Designing a minibinder for a Nostoc nuclear transport factor 2 family protein

The target is a nuclear transport factor 2 family protein from an unclassified Nostoc.

Target sequence, possibly a single domain of the protein: MSTRKVIENYYEYLNNGFAQGDLSKWVGIFAEDFVMDEQLAGRQEGVQPMAILADKMLEGYTKWIMHLRKVLVEGDQAFVLWEVEATTSNGVDINTKGANYYRVKNDKVVYLSNYHDSVPFNTDVAFTSMRT

Starting binder sequence: GIFDEAEAEEAVAELKEVEDVEIKITEDELRIRLKAKEGIDSMKLDKLTNDVEYVGAILRMKVRKRLGPGKKVKLEIEHDEDKNEFIVIIRRR

Predicted complex (target, then binder):
């Protein structure tokens, strides 16, 4: 499977899984030794934190739709420009944009970091609760 | 029903440092009591606490899938330090 296809699946599984209330397919895209440097959640290691985050996202948001605007691929790496439409469970609407860097290996995401304005997410309790 | 005992048993079977497990299911609630091993050290207790949170998250996601979108599922995890126990409660709402 190409790096581009893995990245497209990442967004498809996230969007469809959130709409259906089941993010298990999205969680399955992460390698066992996955690491992320997520701007709100901080550094997380392994796949277990992603299952916890998925559960927290389903509790903390009533809407979560990612729009994949650009994908640039070089070998096993990708940069993505995205937009997000989200609504918190307390009714706060979030419409903003950002970027993700990915590394892919053996059809799994092994590394992710992201970059976005944190101010639109100042009421987030899902990602921010992941920090120790 | 939306609660599956075998599924709960499978989820807790991977936990380390647990000496006793009790699973109770009613129409509205899945309840799991987990007794930690006597003398568990603080590092192992911290790991067990994280592993219990993971079990709760996995089981709540499975229940959400059965109920379908828009249905609320409550997850509560209590740690009774005096009894050396965790209580995981998953409840439909």
């Amino acid at each position: 499977m190409s790096t581009r296809k893995v990245i497209e699946n990442y967004y498809e599984y996230l969007n469809n899984g959130f709409a259906q209330g089941d993010l298990s397919k999205w969680v399955g895209i992460f390698a066992e030794d996955f690491v992320m440097d997520e701007q709100l959640a901080g550094r997380q290691e392994g796949v277990q934190p992603m299952a916890i985050l998925a559960d927290k996202m389903l509790e903390g948001y009533t809407k979560w739709i990612m729009h994949l605007r650009k994908v640039l691929v070089e070998g096993d790496q990708a940069f993505v420009l995205w937009e997000v439409e989200a609504t918190t469970s307390n009714g706060v609407d979030i419409n903003t944009k950002g970027a993700n860097y990915y590394r892919v290996k053996n059809d799994k995401v092994v590394y992710l970091s992201n970059y976005h304005d944190s101010v639109p997410f100042n009421t987030d309790v899902a990602f921010t609760s992941m920090r120790t | 029903g939306i609660f599956d005992e075998a599924e709960a048993e499978e989820a807790v079977a991977e936990l380390k440092e647990v000496e006793d497990v009790e699973i109770k299911i009613t129409e509205d609630e899945l309840r799991i009591r987990l007794k930690a091993k006597e003398g568990i050290d603080s590092m192992k207790l911290d790991k067990l606490t994280n592993d219990v949170e993971y079990v709760g998250a996995i089981l709540r996601m499975k229940v959400r899938k059965r109920l379908g979108p828009g249905k609320k599922v409550k997850l509560e995890i209590e740690h009774d330090e005096d009894k050396n126990e965790f209580i995981v409660i998953i409840r439909r709402r």

All structures and binding effects described here are computed estimates, untested by experiment.

1. The variant has glycine in place of binder residue Ala57, isoleucine in place of Met61, histidine in place of Arg64 and valine in place of Pro69. The predicted effect on binding is strongly negative. In the starting design, Ala57, Met61 and Arg64 line the binder's second helix and all touch the target's Asp55, while Pro69 lies in a loop with no lasting contact. The variant cannot be placed reliably on the target. Histidine is short and mostly uncharged, so it probably loses the salt bridges from Arg64 to target Asp55 and Glu59, although any of the mutations could contribute.

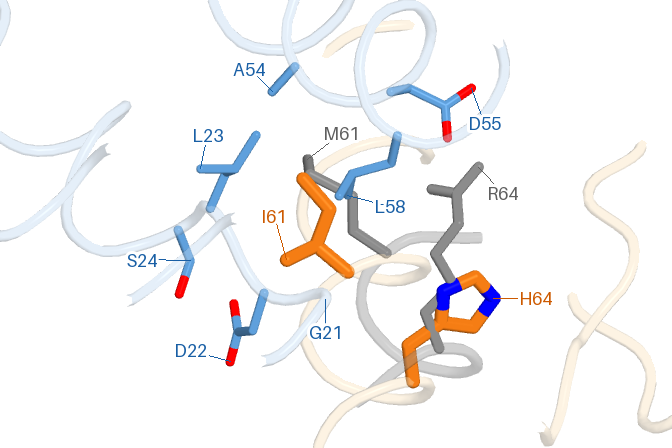
Isoleucine in place of Met61 and histidine in place of Arg64 near target Asp22, Ala54, Asp55 and Leu58, with old side chains gray, new ones orange and target residues blue. Only one of the repeated predictions is pictured each time, with dashes for its possible hydrogen bonds; the text follows the consensus of the predictions, so the two can differ.

2. Aspartate in place of both Glu53 and Arg60, checked in silico, looks like a major downgrade. In the current lead, still the starting design, Glu53 rests against target Ile52 and pairs with target Lys56, while Arg60 pairs with target Asp55 and Glu59. No dependable binding mode emerges for the variant. Aspartate at 60 probably turns attraction into repulsion, and at 53 it keeps the charge but shortens the reach.

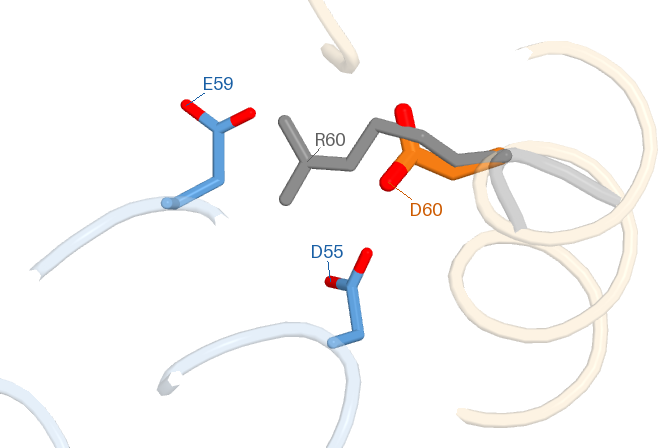
Aspartate in place of Arg60, overlaid on the lead's pose, with target Asp55 and Glu59.

3. Applied to the current lead, lysine in place of Tyr54 and threonine in place of Val73 are predicted to disfavor binding. Tyr54, on the second helix, lies against target Gln48 and Ala51, whereas Val73, on the third strand, only grazes target Glu59. The variant's position on the target is uncertain. Trading a broad ring for a flexible, charged chain is the likelier cause, since Val73 offers so little contact.

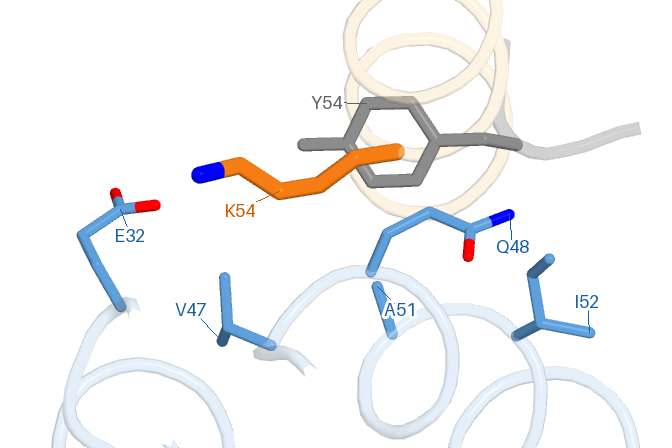
Lysine in place of Tyr54, with target Val47, Gln48, Ala51 and Ile52.

4. The effect of leucine in place of Tyr54 and arginine in place of Lys65 is predicted to be negative. Lys65 of the lead forms a salt bridge with Asp22 in a target loop, but the variant's model is too uncertain to show whether arginine does the same. Because the charge is conserved there, suspicion falls on position 54, where leucine is hydrophobic but lacks tyrosine's flat face and hydroxyl.

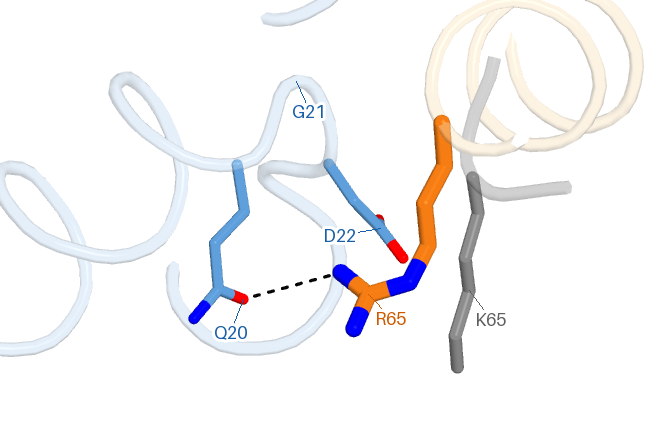
Arginine in place of Lys65, with target Gln20, Gly21 and Asp22.

5. This variant carries lysine in place of Glu53, arginine in place of Tyr54, isoleucine in place of Ala57 and glutamate in place of Pro69. In silico, it looks like a substantial step backward. It finds no well-defined position on the target. Lysine at 53 would face a like charge in target Lys56, arginine removes the ring at 54, and isoleucine may crowd the spot where Ala57 meets target Ile52 and Asp55. These possible costs cannot be separated.

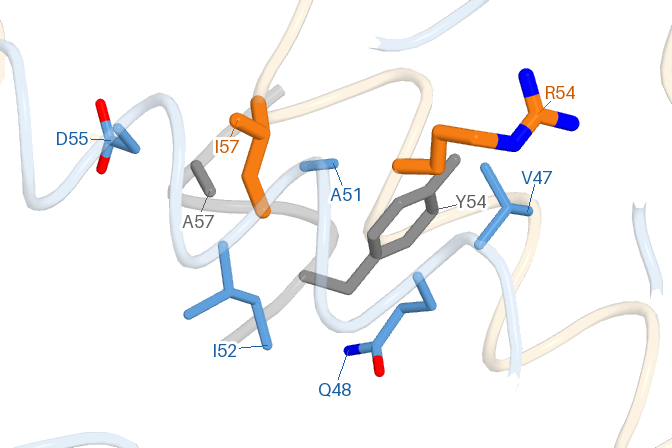
Isoleucine in place of Ala57 and arginine in place of Tyr54, with target Gln48, Ala51, Ile52 and Asp55.

6. Applied to the current lead, tyrosine in place of Asn50 and glutamine in place of Asp51 are predicted to favor binding. On the second helix, Asn50 only brushes target Ile52, whereas the tyrosine lies against both Pro49 and Ile52. Position 51 stays in slight contact with target Gln48. Covering a nonpolar patch with a ring plausibly explains the gain, though the mutations are not tested separately. Both are carried forward.

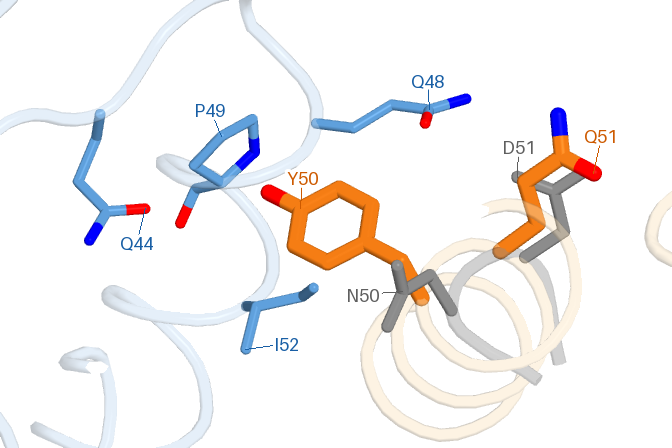
Tyrosine in place of Asn50 and glutamine in place of Asp51, with target Gln48, Pro49 and Ile52.

7. The effect of alanine in place of Arg64 on predicted binding is sharply negative. Arg64 forms salt bridges with target Asp55 and Glu59 and leans on Leu58, and without it the binder has no reliable placement. This single mutation shows that the side chain matters in the model. Arginine probably suits the site because it brings a positive tip to the acids and a long hydrocarbon stem to the leucine.

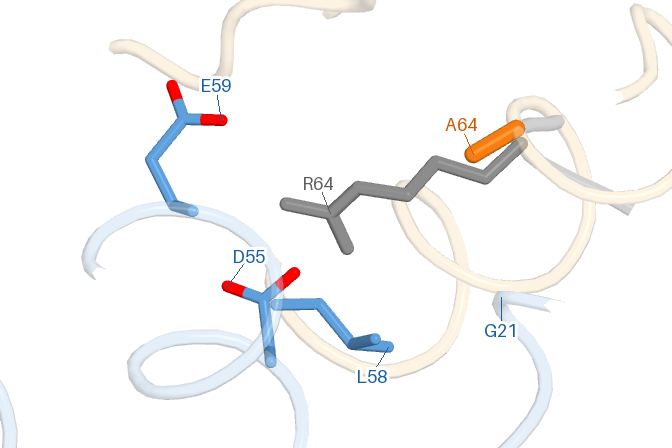
Alanine in place of Arg64, overlaid on the lead's pose, with target Asp55, Leu58 and Glu59.

8. Phenylalanine in place of Tyr50, checked in silico, looks like an upgrade. The ring keeps its contacts with target Pro49 and Ile52 and now also meets Gln48. The only chemical difference is the missing hydroxyl, which suggests that a wholly nonpolar ring settles better on this patch. The variant becomes the current lead.

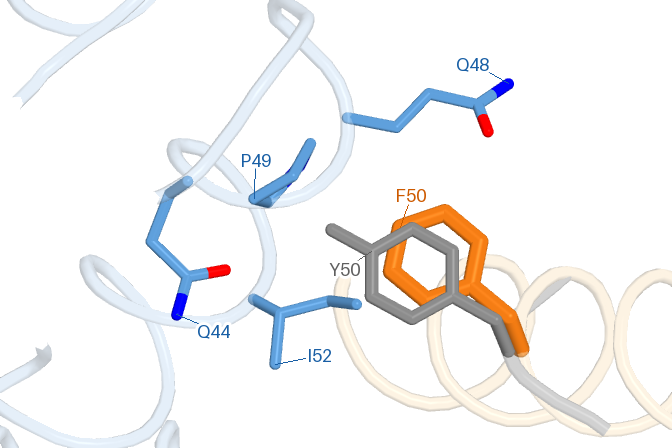
Phenylalanine in place of Tyr50, with target Gln48, Pro49 and Ile52.

9. Applied together, glutamate in place of Met43, glycine in place of Phe50, asparagine in place of Gln51 and isoleucine in place of Glu78 strongly disfavor binding in the model. Positions 43 and 78 make no consistent target contact before or after, and position 51 still just grazes target Gln48. The visible change is at 50, where the ring's coverage of target Gln48, Pro49 and Ile52 dwindles to a faint touch on Ile52. That is the most likely source of the loss.

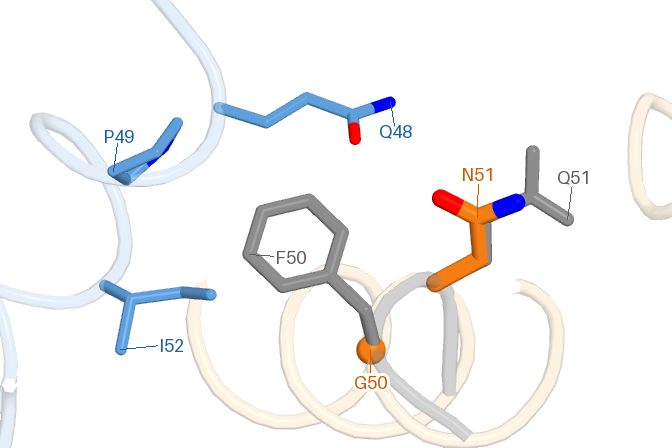
Glycine in place of Phe50 and asparagine in place of Gln51, with target Gln48, Pro49 and Ile52.

10. The computed effect of serine in place of Gln51 and tyrosine in place of Glu53 is strongly negative. The variant's binding mode is unresolved. Tyrosine cannot reproduce the salt bridge from Glu53 to target Lys56, and serine may be too short to reach target Gln48. Either change, or both, could be responsible.

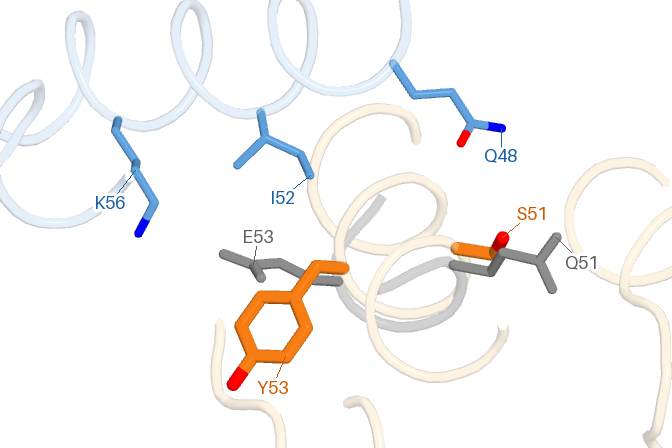
Tyrosine in place of Glu53 and serine in place of Gln51, with target Gln48, Ile52 and Lys56.

11. This variant has serine in place of Gly1, aspartate in place of the binder's Glu22, lysine in place of Asp46 and isoleucine in place of Lys65. In silico, it looks like an improvement. Binder positions 1, 22 and 46 have no regular target contact in either design. Ile65 gives up the lysine's salt bridge with target Asp22 but still rests against that residue. Meanwhile, binder Met61 gains contact with target Ala54, and binder Pro69 with target Gln20. This end of the interface may sit more snugly, but no single mutation can be credited. All four are carried forward.

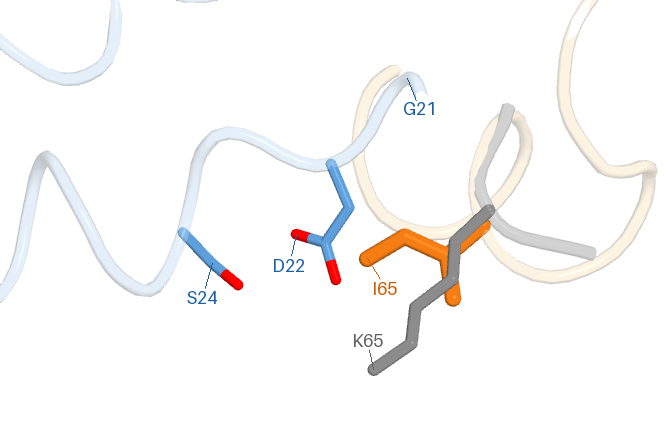
Isoleucine in place of Lys65, with target Gly21, Asp22 and Ser24.

12. Applied to the current lead, serine in place of Glu53 and arginine in place of Ala57 are expected to disfavor binding heavily. The model gives no trustworthy arrangement of the two chains. Serine lacks the charge to pair with target Lys56. Arginine might seem a natural partner for target Asp55, but the close approach of Ala57 to that residue and Ile52 may leave it no room.

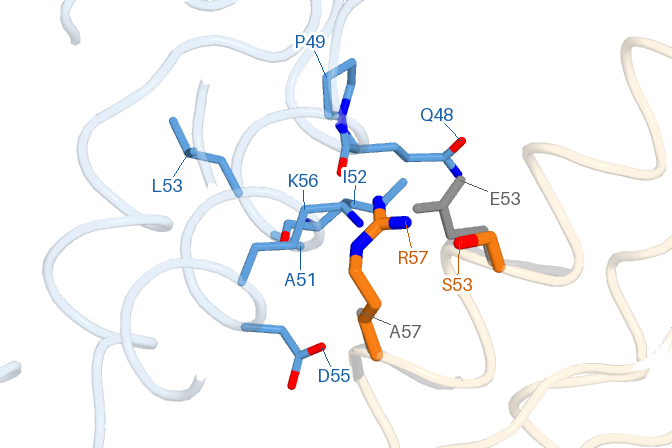
Arginine in place of Ala57 and serine in place of Glu53, overlaid on the lead's pose, with target Ile52, Asp55 and Lys56.

13. The predicted effect of threonine in place of Gln51 is negative and large. In the current lead, Gln51 now forms a hydrogen bond with target Gln48, whereas threonine makes no sustained contact. Glutamine's length and terminal amide probably let it span a gap that threonine cannot. Branching next to the backbone also makes threonine less suited to a helix.

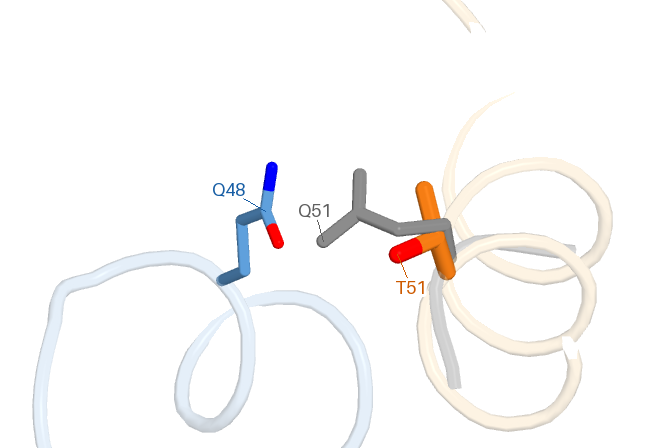
Threonine in place of Gln51, with target Gln48.

14. Glycine in place of Phe50, checked alone in silico, looks like a severe downgrade. Only a marginal contact with target Ile52 survives at this position. Gln51 also loses its hydrogen bond to target Gln48, Glu53 its salt bridge with target Lys56, and Pro69 its contact with target Gln20. The ring therefore appears to steady the wider interface, although glycine may also loosen the helix. This mutation could by itself account for the result of variant 9.

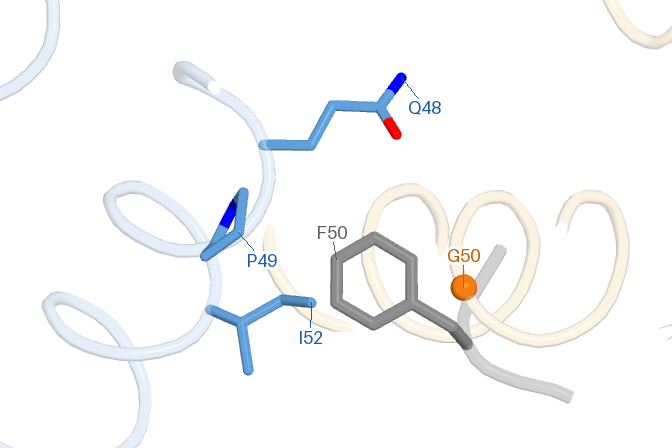
Glycine in place of Phe50, with target Gln48, Pro49 and Ile52.

15. Applied to the current lead, serine in place of Phe50, phenylalanine in place of Tyr54, glutamine in place of Ala57 and aspartate in place of Arg64 are predicted to disfavor binding greatly. No credible docked structure results. The variant removes the ring at 50 and puts an acid at 64, where the lead's arginine pairs with target Asp55 and Glu59 and hydrogen-bonds to the Asp55 backbone. These probable losses mask whether phenylalanine could stand in for Tyr54 against target Gln48, Ala51 and Ile52.

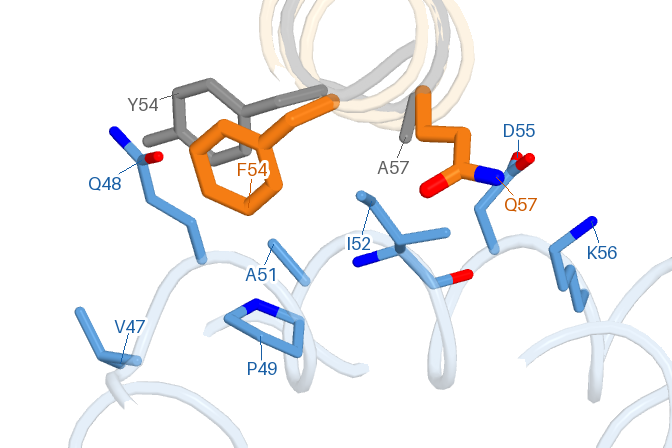
Phenylalanine in place of Tyr54 and glutamine in place of Ala57, overlaid on the lead's pose, with target Gln48, Ala51, Ile52 and Asp55.

16. The effect of leucine in place of Phe50, asparagine in place of Gln51, histidine in place of Tyr54 and glutamate in place of Ala57 is computed to be strongly negative. The variant has no clear seat on the target. Smaller side chains at 50, 51 and 54 probably cover less of the surface around target Gln48 and Ile52, while glutamate at 57 would bring a like charge up to target Asp55.

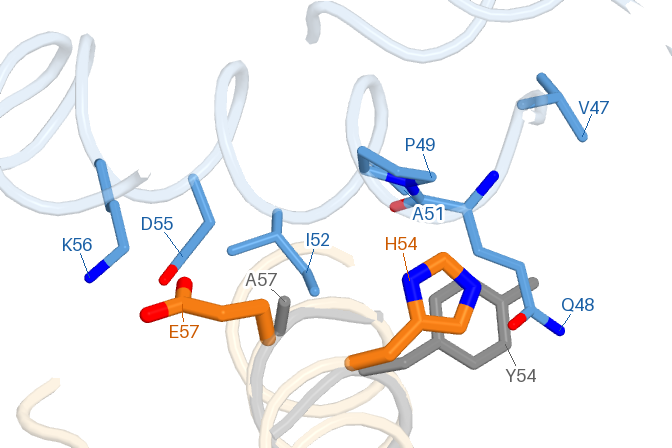
Histidine in place of Tyr54 and glutamate in place of Ala57, overlaid on the lead's pose, with target Gln48, Ala51, Ile52 and Asp55.

17. This variant carries isoleucine in place of Gln51, glutamate in place of Ala57, lysine in place of Arg60 and asparagine in place of Arg64. In silico, it looks like a steep decline. Its placement is again unreliable. Isoleucine cannot make the side-chain hydrogen bond to target Gln48. Lysine keeps the charge at 60, but adding an acid at 57 and neutralizing 64 probably leave the helix poorly matched to target Asp55 and Glu59.

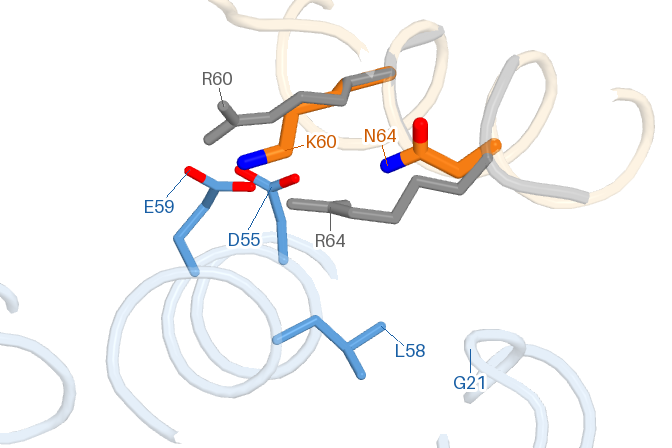
Asparagine in place of Arg64 and lysine in place of Arg60, overlaid on the lead's pose, with target Asp55, Leu58 and Glu59.

The best design overall is variant 11, which has a confidently modeled interface and is predicted to bind far better than the starting design. It differs from the start by Ser1, Asp22, Lys46, Phe50, Gln51 and Ile65.

Final binder sequence: SIFDEAEAEEAVAELKEVEDVDIKITEDELRIRLKAKEGIDSMKLKKLTFQVEYVGAILRMKVRIRLGPGKKVKLEIEHDEDKNEFIVIIRRR

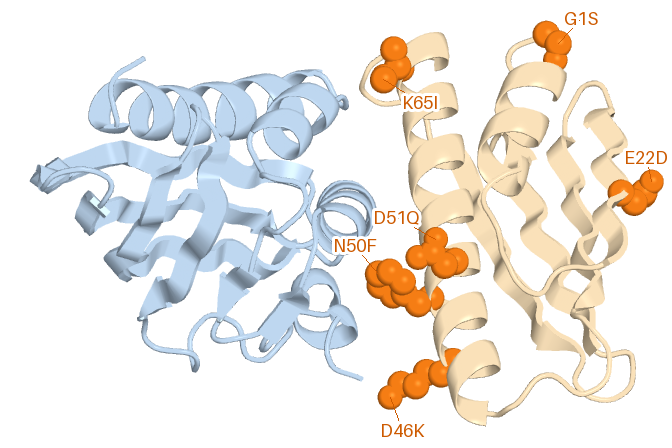
The final complex, with the target pale blue, the binder pale orange and the side chains that differ from the start shown as orange spheres.

Against this target, the predictions favor a binder helix that combines nonpolar packing with complementary charge. The clearest evidence comes from single mutations at binder positions 50, 51 and 64. Position 50 does best with phenylalanine over target Gln48, Pro49 and Ile52. Position 51 favors glutamine, which can hydrogen-bond to target Gln48. Position 64 favors arginine, which engages target Asp55, Leu58 and Glu59.

Support for the other positions comes from contacts and combined mutations, and is less certain. The models favor glutamate at 53 opposite target Lys56, tyrosine at 54 against target Gln48, Ala51 and Ile52, a small alanine at 57, and arginine at 60 beside target Asp55 and Glu59. Met61 meets target Ala54 and Leu58, while Ile65 and Pro69 touch target Asp22 and Gln20. A salt bridge at 65 appears dispensable.

The predictions argue against removing the ring at 50 or shortening the side chains at 51 and 64. More tentatively, they also disfavor losing the acid at 53 or the tyrosine at 54, adding bulk at 57, and placing negative charge opposite the target's Asp55 and Glu59.